Designing a minibinder for the ATP synthase gamma chain

The target is the gamma chain of an ATP synthase from Eubacteriales, or possibly one domain of it. This subunit forms part of the enzyme's rotating central stalk.

Target sequence: MAGAQDIRRRIRSVSNMEQITKAMKMVSASKLRRAQTRLVASRPYARQLQAVLERLAQSQGSVTHPLLKKRPVEKVVYVLVTSDRGLCGGYNANLIRKTSGLIAETQQEVKMVAVGRKGRDFFRRGKMEFLAEFIGLGDNPTYNQAKEIAQEVVRLYEQGEADEVYLLYTEFVTALTQRPTQIKLLPIEQPEGQPGKSYMVEPSPEEILSTLLPKYIETEIFWTILEGKASEQGARMTAMSSASDNAKEMIAKYTLAMNRARQAAITTEISEIVSGAAALE

Starting binder, 94 residues: DKNSAIQLIQKADFEKNTFTSTLSRKPDVTDEFVKKDLKEAKKLLIFLHKKVFGDFGPLEIKDTEKEVRIKANIKGMTKKDIKLFMNIAVAALQ

Structure prediction before any mutation:
């Protein structure tokens, strides 16, 4: 009895763990689907932006704008996109590790813009200089929040506080694979245009770019934040699935051990009865 | 994680049959966002401990503004059992 009851308590405990992992996996799956839906909804706008940039390059051959202008790189700014939540490693730790490696390899002056509390907290302890911090975006970041970030990043670039700006985020590849990724945000790479007829562009290429290029930066930042949310939930789903599988294996082992302990207790009771009967003889 | 504003420390003592989880914020962190995160994380951690360890005896819970400490009896549990719980708790609180 004592052996079987001890094992039964363990089976119940591990079964509760399995139930918890299943519930958490479902919650993460819902949040992932929401993030993916928002990513799909944003795709048509980004393609339209690229198409307009290509047409302007084709029409003008070459256009000028402060956000397109390259200069000698003395100051590099990393826009680090991490989560606000989380207490230990995993999703954020992998991106932070990549970022630390990039900083160590960067010969120019490095400063940061923090998006999300986890990266901010880590690099603040390393005394990294932050040019701006955007914390507490929540589970459902808005385009306006991305716009505020974009406005600050554009300001920093135009004022010479940054000569190159990179986004550091976690790319969502699949629910099983999330990849820490770096992309260059500023200066914006001009699409190559082919010579063609020159058209009058109203009101002017410069005025159109002054509207279009900040929108492009806003869209890129919004997209990377949504990718990060998808990646966070994918990583959580994978962890919960692995924990559930481990729990199932443990339950199977404990069930077998419980059956063996119950059988041993029955055998002991029979032996005691037989021994008692012999003593009366 | 040593570098997080909120930290989870988990220790198992199989000689004394105790498992202790401490969820805390760094002493110098006063951000209201961090304080709200800690409050919600405390609720989840207490729930997990009650669900998993409740059958092993009453939990000892010390809850303050800066931390919660939860001590559970783990007599009869194995290292594998506790490791599974540790993994679940970490994943749940991310």
């Amino acid at each position: 009895m004592a052996g079987a009851q001890d094992i039964r308590r363990r089976i119940r405990s591990v079964s509760n763990m399995e139930q918890i992992t299943k519930a958490m996996k479902m919650v993460s799956a819902s949040k992932l689907r929401r993030a993916q839906t928002r990513l799909v909804a944003s795709r048509p706008y980004a393609r339209q932006l690229q198409a307009v940039l290509e047409r302007l390059a084709q029409s003008q051959g070459s256009v000028t704008h402060p956000l397109l202008k390259k200069r000698p790189v003395e100051k590099v700014v990393y826009v680090l996109v991490t989560s606000d939540r989380g207490l230990c490693g995993g999703y954020n730790a992998n991106l932070i590790r990549k970022t630390s490696g990039l900083i160590a390899e960067t010969q120019q002056e490095v400063k940061m813009v923090a998006v999300g509390r986890k990266g901010r907290d880590f690099f603040r302890r390393g005394k990294m200089e932050f040019l701006a911090e955007f914390i507490g975006l929540g589970d459902n970041p808005t385009y306006n929040q991305a716009k505020e970030i974009a406005q600050e990043v554009v300001r920093l670039y135009e004022q010479g506080e940054a000569d190159e700006v990179y986004l550091l985020y976690t790319e969502f590849v699949t629910a099983l694979t999330q990849r820490p990724t770096q992309i260059k945000l500023l200066p914006i790479e001009q699409p190559e245009g082919q010579p063609g007829k020159s058209y009058m562009v109203e009101p002017s290429p410069e005025e159109i770019l002054s509207t279009l290029l900040p929108k492009y930066i806003e869209t890129e930042i919004f997209w990377t934040i949504l990718e990060g949310k998808a990646s966070e939930q994918g990583a959580r789903m994978t962890a919960m699935s692995s924990a559930s599988d481990n729990a199932k294996e443990m339950i199977a082992k404990y069930t077998l051990a419980m059956n063996r302990a119950r059988q041993a207790a029955i055998t002991t009771e029979i032996s005691e009865i037989v021994s008692g009967a012999a003593a009366l003889e | 994680d040593k570098n997080s504003a909120i930290q989870l420390i988990q220790k198992a003592d199989f000689e004394k049959n105790t498992f202790t989880s401490t969820l805390s914020r760094k002493p110098d962190v006063t951000d209201e966002f961090v304080k709200k995160d800690l409050k919600e994380a405390k609720k989840l951690l207490i729930f997990l401990h009650k669900k998993v360890f409740g059958d092993f005896g009453p939990l000892e819970i010390k809850d303050t503004e800066k931390e919660v400490r939860i001590k559970a009896n783990i007599k009869g549990m194995t290292k594998k059992d506790i490791k599974l719980f540790m993994n679940i708790a970490v994943a749940a609180l991310q």

The site on the target includes a nonpolar helical surface made of Val14, Met17, Ile20, Met24, Ala243, Ala247 and Met250, bordered by Arg9, Arg10, Arg12, Lys253 and Tyr254. It also takes in a loop from Asp84 to Gly89 and a helix bearing Arg117, Arg120 and Arg125.

All structures and binding outcomes here come from computation, and none has been measured. Each variant is made from the running best, initially the starting binder, and is compared with it.

1. What does Q10M do, replacing a glutamine on the binder's first strand that has no persistent contact with the target? Result: The change is predicted to destabilize the complex and is dropped. Methionine finds no lasting partner either, so the contacts do not explain the loss.

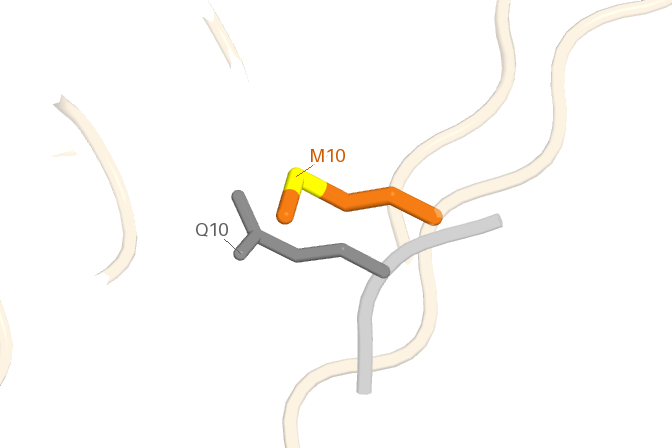
Q10M, with the old side chain gray and the new one orange; target residues, blue in these close-ups, are too distant to appear here. Throughout, dashed lines are the polar contacts of just the one model drawn; the text follows the consensus of the predictions, so the two can differ.

2. How does A5P fare in a binder loop where alanine only grazes the target's Arg117 and Asp121? Result: It brings a predicted gain, and A5P enters the running best. The proline brushes the target's Asp121 and Arg125. With such faint contacts, any benefit may come from the proline ring restricting the loop's backbone.

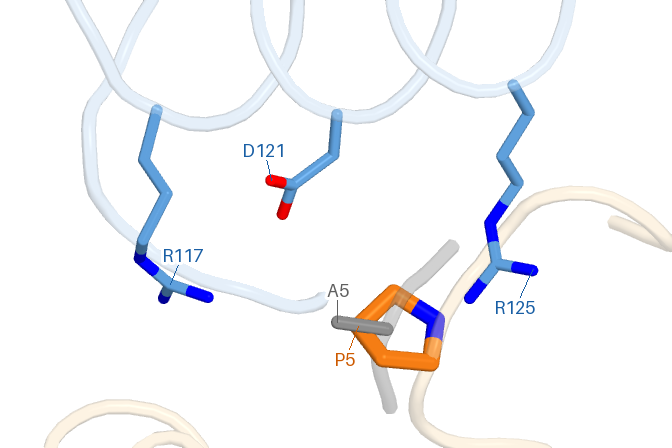
A5P beside the target's Arg117, Asp121 and Arg125.

3. Asp81, on the binder's second helix, forms a salt bridge with the target's Arg10, hydrogen-bonds to its Tyr254, and rests against that tyrosine and Met250. What follows from D81W? Result: The predicted loss is large, and aspartate stays. The variant cannot be placed reliably on the target. Tryptophan removes the charge that pairs with the arginine, and its double ring is probably too bulky for the space.

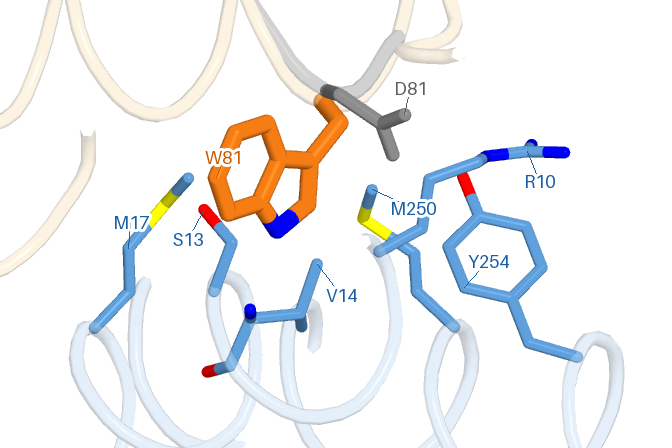
D81W overlaid on the earlier pose, among the target's Arg10, Val14, Met250 and Tyr254.

4. What about D81I, which trades the same aspartate and its polar bonds for a branched hydrocarbon? Result: The change is predicted to be neutral and is not kept. Isoleucine lies against the target's Arg10, Val14 and Tyr254, while elsewhere the binder's Phe47 meets the target's Ile20. Added nonpolar contact may roughly repay the missing salt bridge and hydrogen bond.

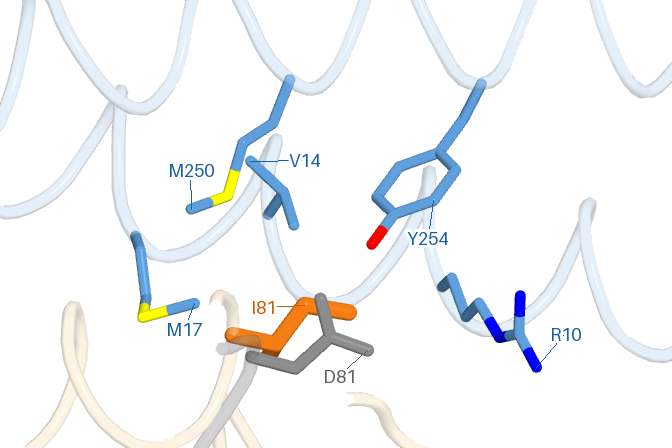
D81I with the target's Arg10, Val14, Met17, Met250 and Tyr254.

5. Leu93, late in the binder's second helix, sits against the target's Leu87. How does L93Y affect the complex? Result: It is predicted to be deleterious, so leucine remains. Tyrosine only skims the target's Lys118, and the binder's Ala91 now meets the target's Leu87 through packing and a backbone hydrogen bond. The larger ring seems to fit this loop poorly, shifting the binder's position.

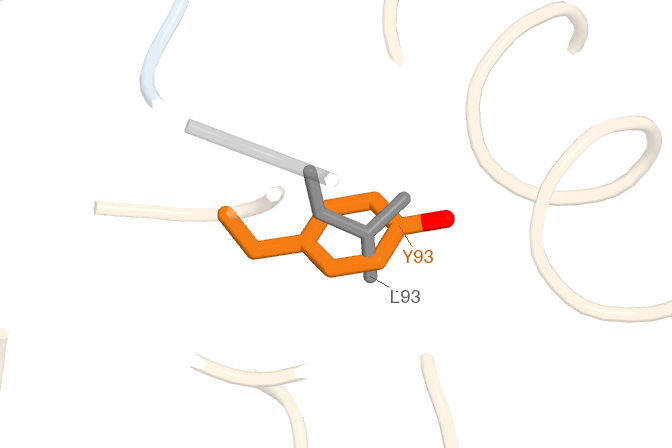
L93Y, with the old binder overlaid on the new pose and no target residue near enough to draw.

6. What happens with K26R+D81P+A92D? In the binder, loop residue Lys26 lies near the target's similarly charged Arg125. On the second helix, Asp81 engages the target's Arg10, Met250 and Tyr254, and Ala92 touches the target's Met24. Result: The trio is predicted to destabilize the complex severely and is discarded. No dependable binding arrangement emerges. Proline may disrupt the helix, and aspartate would put a charge against nonpolar methionine, but no single change can be blamed.

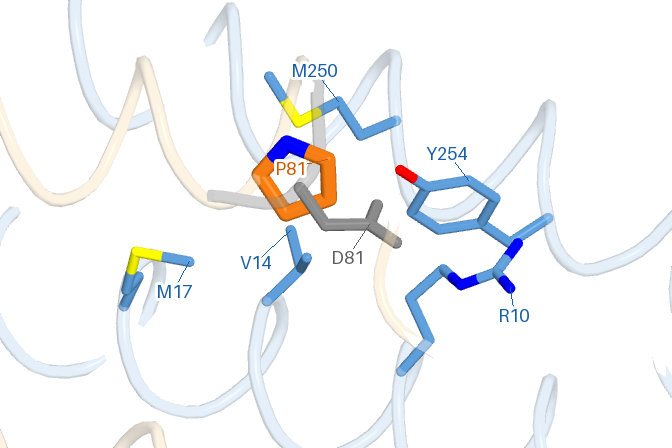
D81P near the target's Arg10, Val14, Met17, Met250 and Tyr254.

7. The binder's terminal Gln94 contacts the target's Leu87 and Gly89, and its backbone hydrogen-bonds to the target's Arg236. What is the effect of Q94Y? Result: There is a predicted loss, and glutamine is retained. Tyrosine instead uses its backbone to hydrogen-bond with the target's Arg85, while the binder's Phe33 and Asp37 both lose hold of the target's Arg117. Accommodating the ring may cost more than the new bonds return.

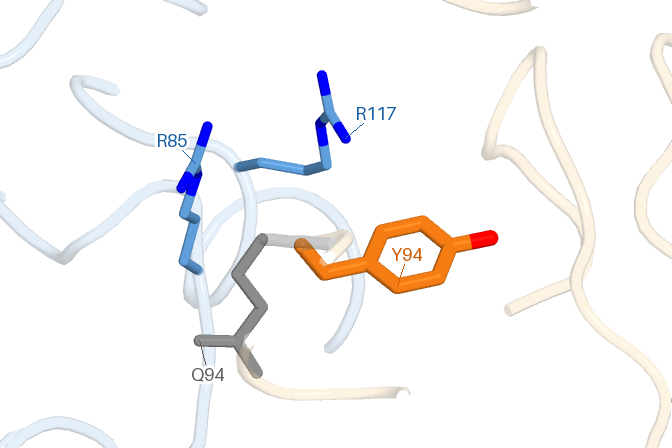
Q94Y with the target's Arg85 and Arg117, the old binder overlaid on the new pose.

8. How does D31W fare, given that this aspartate in a binder loop forms a salt bridge with the target's Arg120? Result: It is predicted to be strongly deleterious and is set aside. The modelled placement is too uncertain to assign new contacts. An acid plausibly suits this arginine-rich patch much better than a bulky, uncharged ring does.

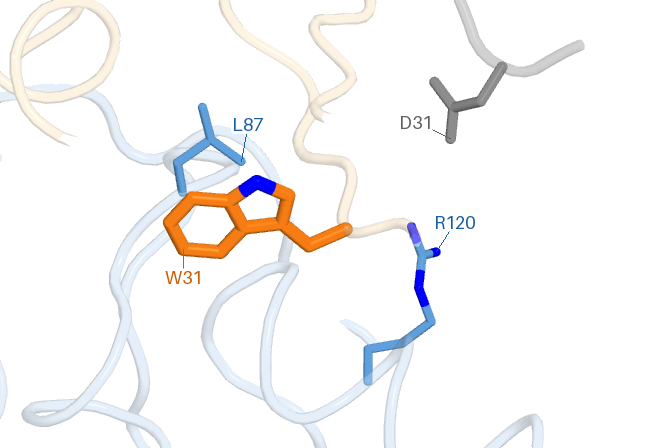
D31W overlaid on the earlier pose, with the target's Leu87 and Arg120.

9. What comes of D81E, which adds one carbon to the binder acid facing the target's Arg10, Met250 and Tyr254? Result: The change is predicted to stabilize the complex and joins A5P in the running best. Glutamate keeps the salt bridge to the target's Arg10 and the hydrogen bond to Tyr254, and it packs against both and against the target's Val14. Its length apparently combines aspartate's polar bonds with isoleucine's packing. Among other shifts, the binder's Phe33 gains the target's Asp84 and Arg85, and the binder's Asp31 takes over from Asp37 in pairing with the target's Arg117.

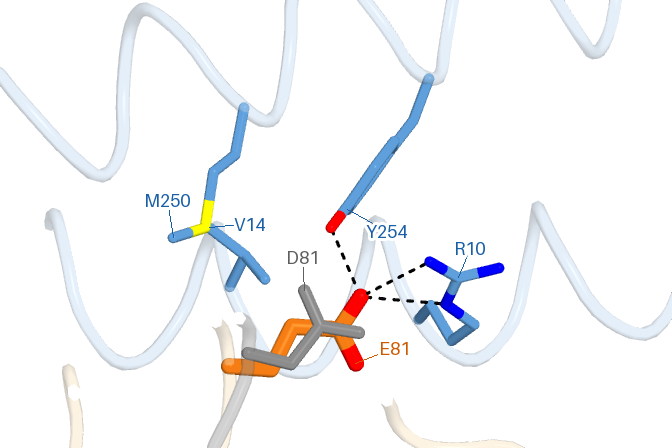
D81E among the target's Arg10, Val14, Met250 and Tyr254.

10. The binder's Glu81 now bonds to the target's Arg10 and Tyr254 and touches its Val14. What does E81Q do, keeping the shape but removing the charge? Result: It gives a predicted loss, so glutamate stays. Glutamine touches the same residues and hydrogen-bonds to the arginine's backbone, but lacks the salt bridge and the bond to the tyrosine. This close comparison suggests that the carboxylate itself contributes.

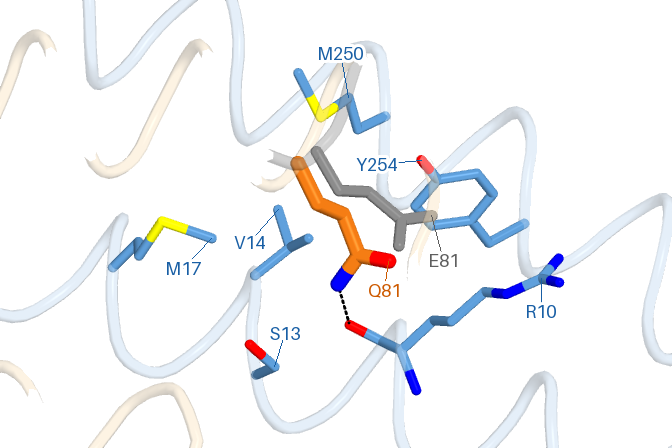
E81Q with target residues including Arg10, Val14 and Tyr254.

11. Leu8, on the binder's first strand, leans on the target's Leu87. How does the complex respond to L8T? Result: The change is predicted to be deleterious and is not adopted. Threonine makes no sustained target contact, and the binder's Asp31 and Phe33 lose contacts too. The shorter, more polar side chain probably cannot reach and cover the target's leucine.

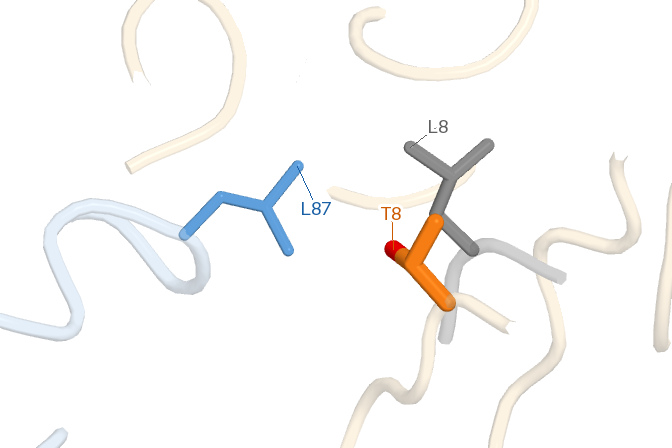
L8T beside the target's Leu87.

12. What does F85P do within the binder's second helix, where phenylalanine rests on the target's Met17? Result: A large loss is predicted, and phenylalanine remains. The variant has no well-defined placement on the target. Proline removes the aromatic ring and cannot donate a helical backbone hydrogen bond, so it may damage both the contact and the helix.

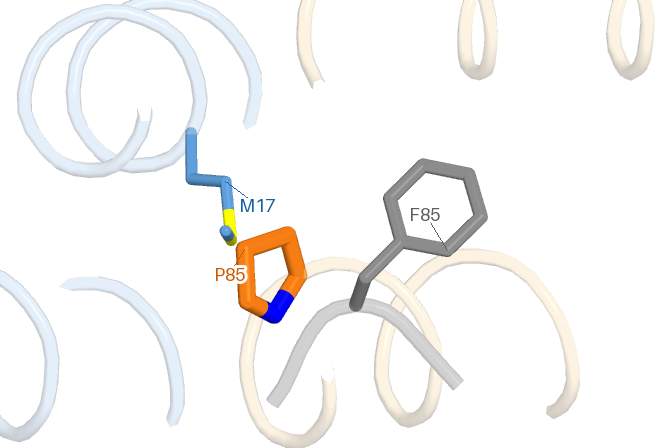
F85P overlaid on the earlier pose, next to the target's Met17.

13. How does K11R+D63E+K80E turn out? The binder's Lys11 and Asp63, on its first and third strands, have no regular target partners, while Lys80 on its second helix sits near the target's positive Lys253. Result: The set is predicted to be neutral, leaving the running best unchanged. Both strand positions stay out of contact, and the binder's Glu80 just grazes the target's Met250. No salt bridge replaces the like-charge pairing, which may be why little happens, though the changes could also offset one another.

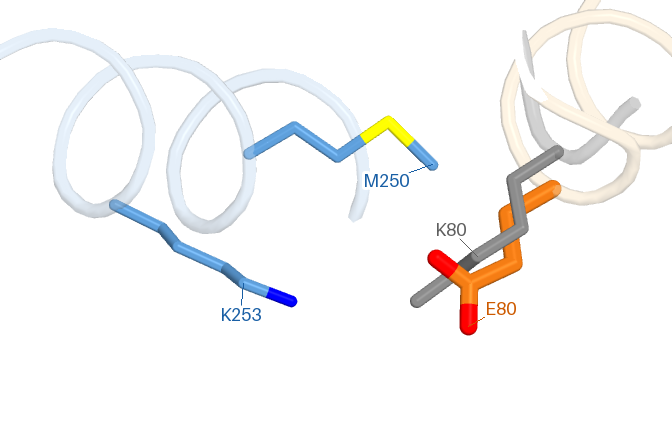
K80E with the target's Met250 and Lys253.

14. What follows from D37E+E81L+Q94Y? Asp37, on the binder's first helix, packs and forms a salt bridge with the target's Arg85 and hydrogen-bonds to its Gly86 backbone. The binder's Glu81 engages the target's Arg10, Val14 and Tyr254, and the binder's Gln94 meets the target's Leu87, Gly89 and Arg236. Result: The combination is predicted to destabilize the complex greatly and is rejected. In the binder, Glu37 keeps only the salt bridge, Leu81 packs on the target's Arg10, Ser13, Val14 and Met17 without polar bonds, and Tyr94 makes only glancing contacts. The lost bonds may add up. Q94Y was unfavorable alone, but each change's share here is unknown.

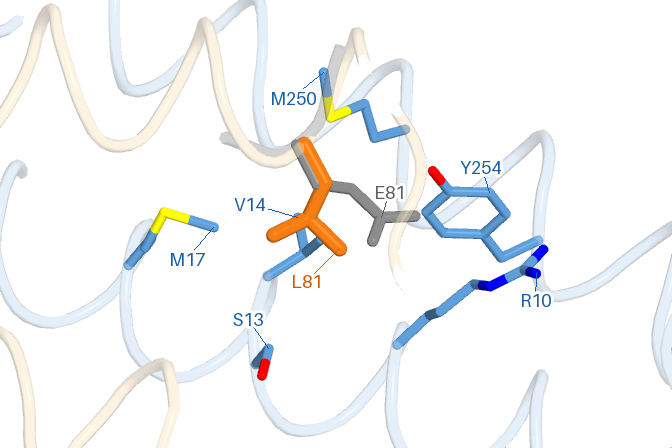
E81L among the target's Arg10, Ser13, Val14, Met17, Met250 and Tyr254.

15. Phe47, on the binder's first helix, lies against the target's Ile20. What is the effect of F47Q? Result: It is predicted to destabilize the complex, so the ring stays. Glutamine has no consistent target contact, and the binder's Leu8 loses touch with the target's Leu87. A polar amide is likely a poor substitute for an aromatic face against isoleucine.

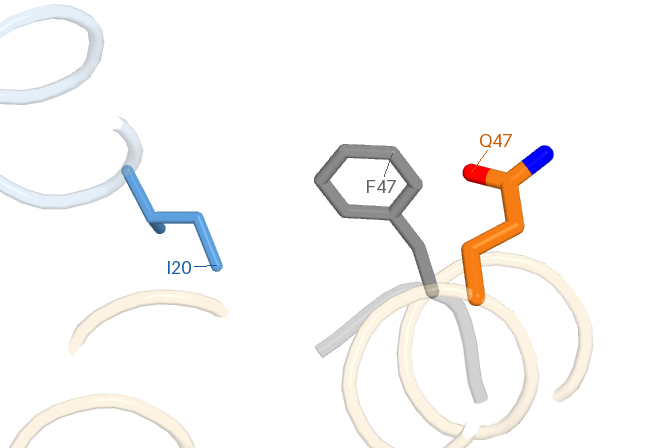
F47Q next to the target's Ile20.

16. What happens with S4K+A41M+G54S? The binder's loop residue Ser4 lightly touches the target's Gly86 and Lys118, while Ala41 and Gly54 on the binder's first helix have no lasting target contact. Result: The set is predicted to be beneficial, and all three changes enter the running best. The binder's Met41 packs against the target's Gly86 and Leu87, its Lys4 brushes the target's Cys88, and its Ser54 remains without a partner. The binder's Asp28 and Asp31 gain salt bridges to the target's Arg125 and Arg120, respectively, and the binder's Lys2 backbone also bonds to Arg125. Methionine's longer reach is a plausible cause, but no variant isolates it.

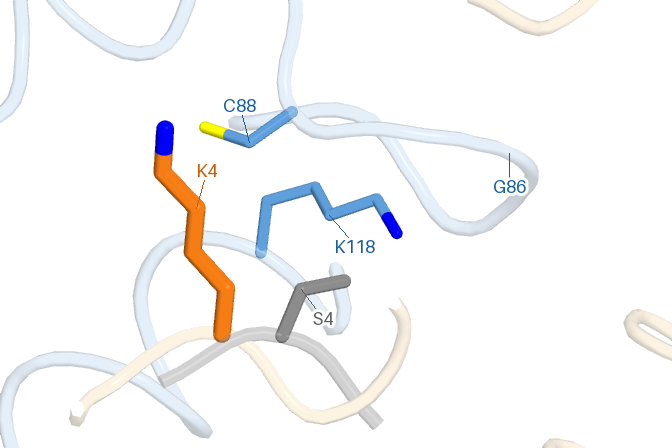
S4K with the target's Gly86, Cys88 and Lys118.

17. How does L8F fare, putting an aromatic ring where the binder's strand leucine meets the target's Leu87? Result: The change is predicted to be neutral, and leucine is kept. Phenylalanine preserves that contact, although the binder's Phe33 loses the target's Asp84. Taken with L8T, this suggests that the position needs nonpolar reach more than a particular shape.

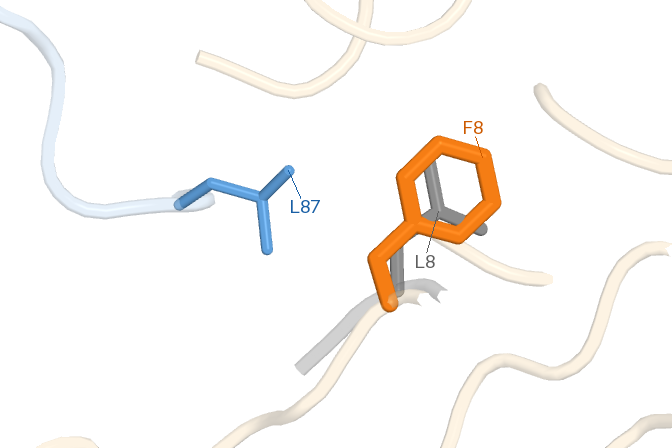
L8F beside the target's Leu87.

The overall best design carries S4K+A5P+A41M+G54S+D81E. It shows a large predicted gain over the start, and its interface is modelled with confidence.

Final sequence: DKNKPIQLIQKADFEKNTFTSTLSRKPDVTDEFVKKDLKEMKKLLIFLHKKVFSDFGPLEIKDTEKEVRIKANIKGMTKKEIKLFMNIAVAALQ

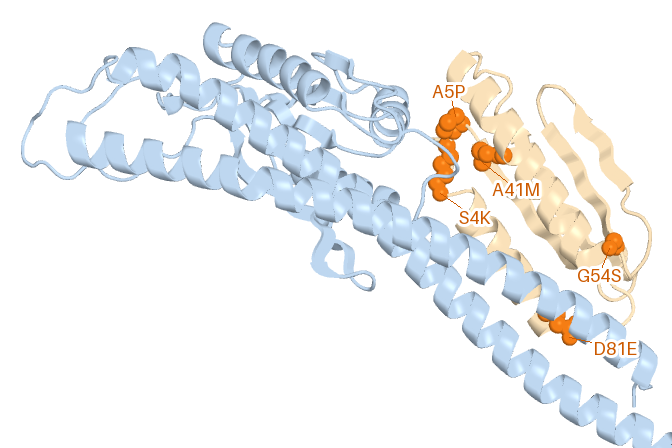
The whole final complex, with the target pale blue, the binder pale orange and the side chains that differ from the start as orange spheres.

The predictions favor a binder that covers the target's nonpolar helical surface with nonpolar side chains. The binder's Phe47 and Leu48 meet the target's Ile20, its Val52, Leu84 and Ile88 gather around the target's Met17, and its Ala92 touches the target's Met24. The target's Leu87 offers a second patch, served by the binder's Leu8, Met41 and Leu93. Leucine or phenylalanine suits position 8, while leucine is preferred to tyrosine at 93. Several of these residues were never changed alone, so their roles rest on modelled contacts.

Around these patches, the predictions favor acids facing the target's arginines. Glutamate is the best residue tried at binder position 81, where it pairs with the target's Arg10 and also reaches Val14 and Tyr254. The binder's Asp28, Asp31, Asp37 and Asp55 pair with the target's Arg125, Arg120, Arg85 and Arg12, respectively.

The predictions disfavor tryptophan in place of the binder's acids at 31 and 81, tyrosine at 93 or 94, and smaller polar side chains at 8 or 47. Proline is favored at loop position 5, but both variants that put it in the binder's second helix bring large predicted losses.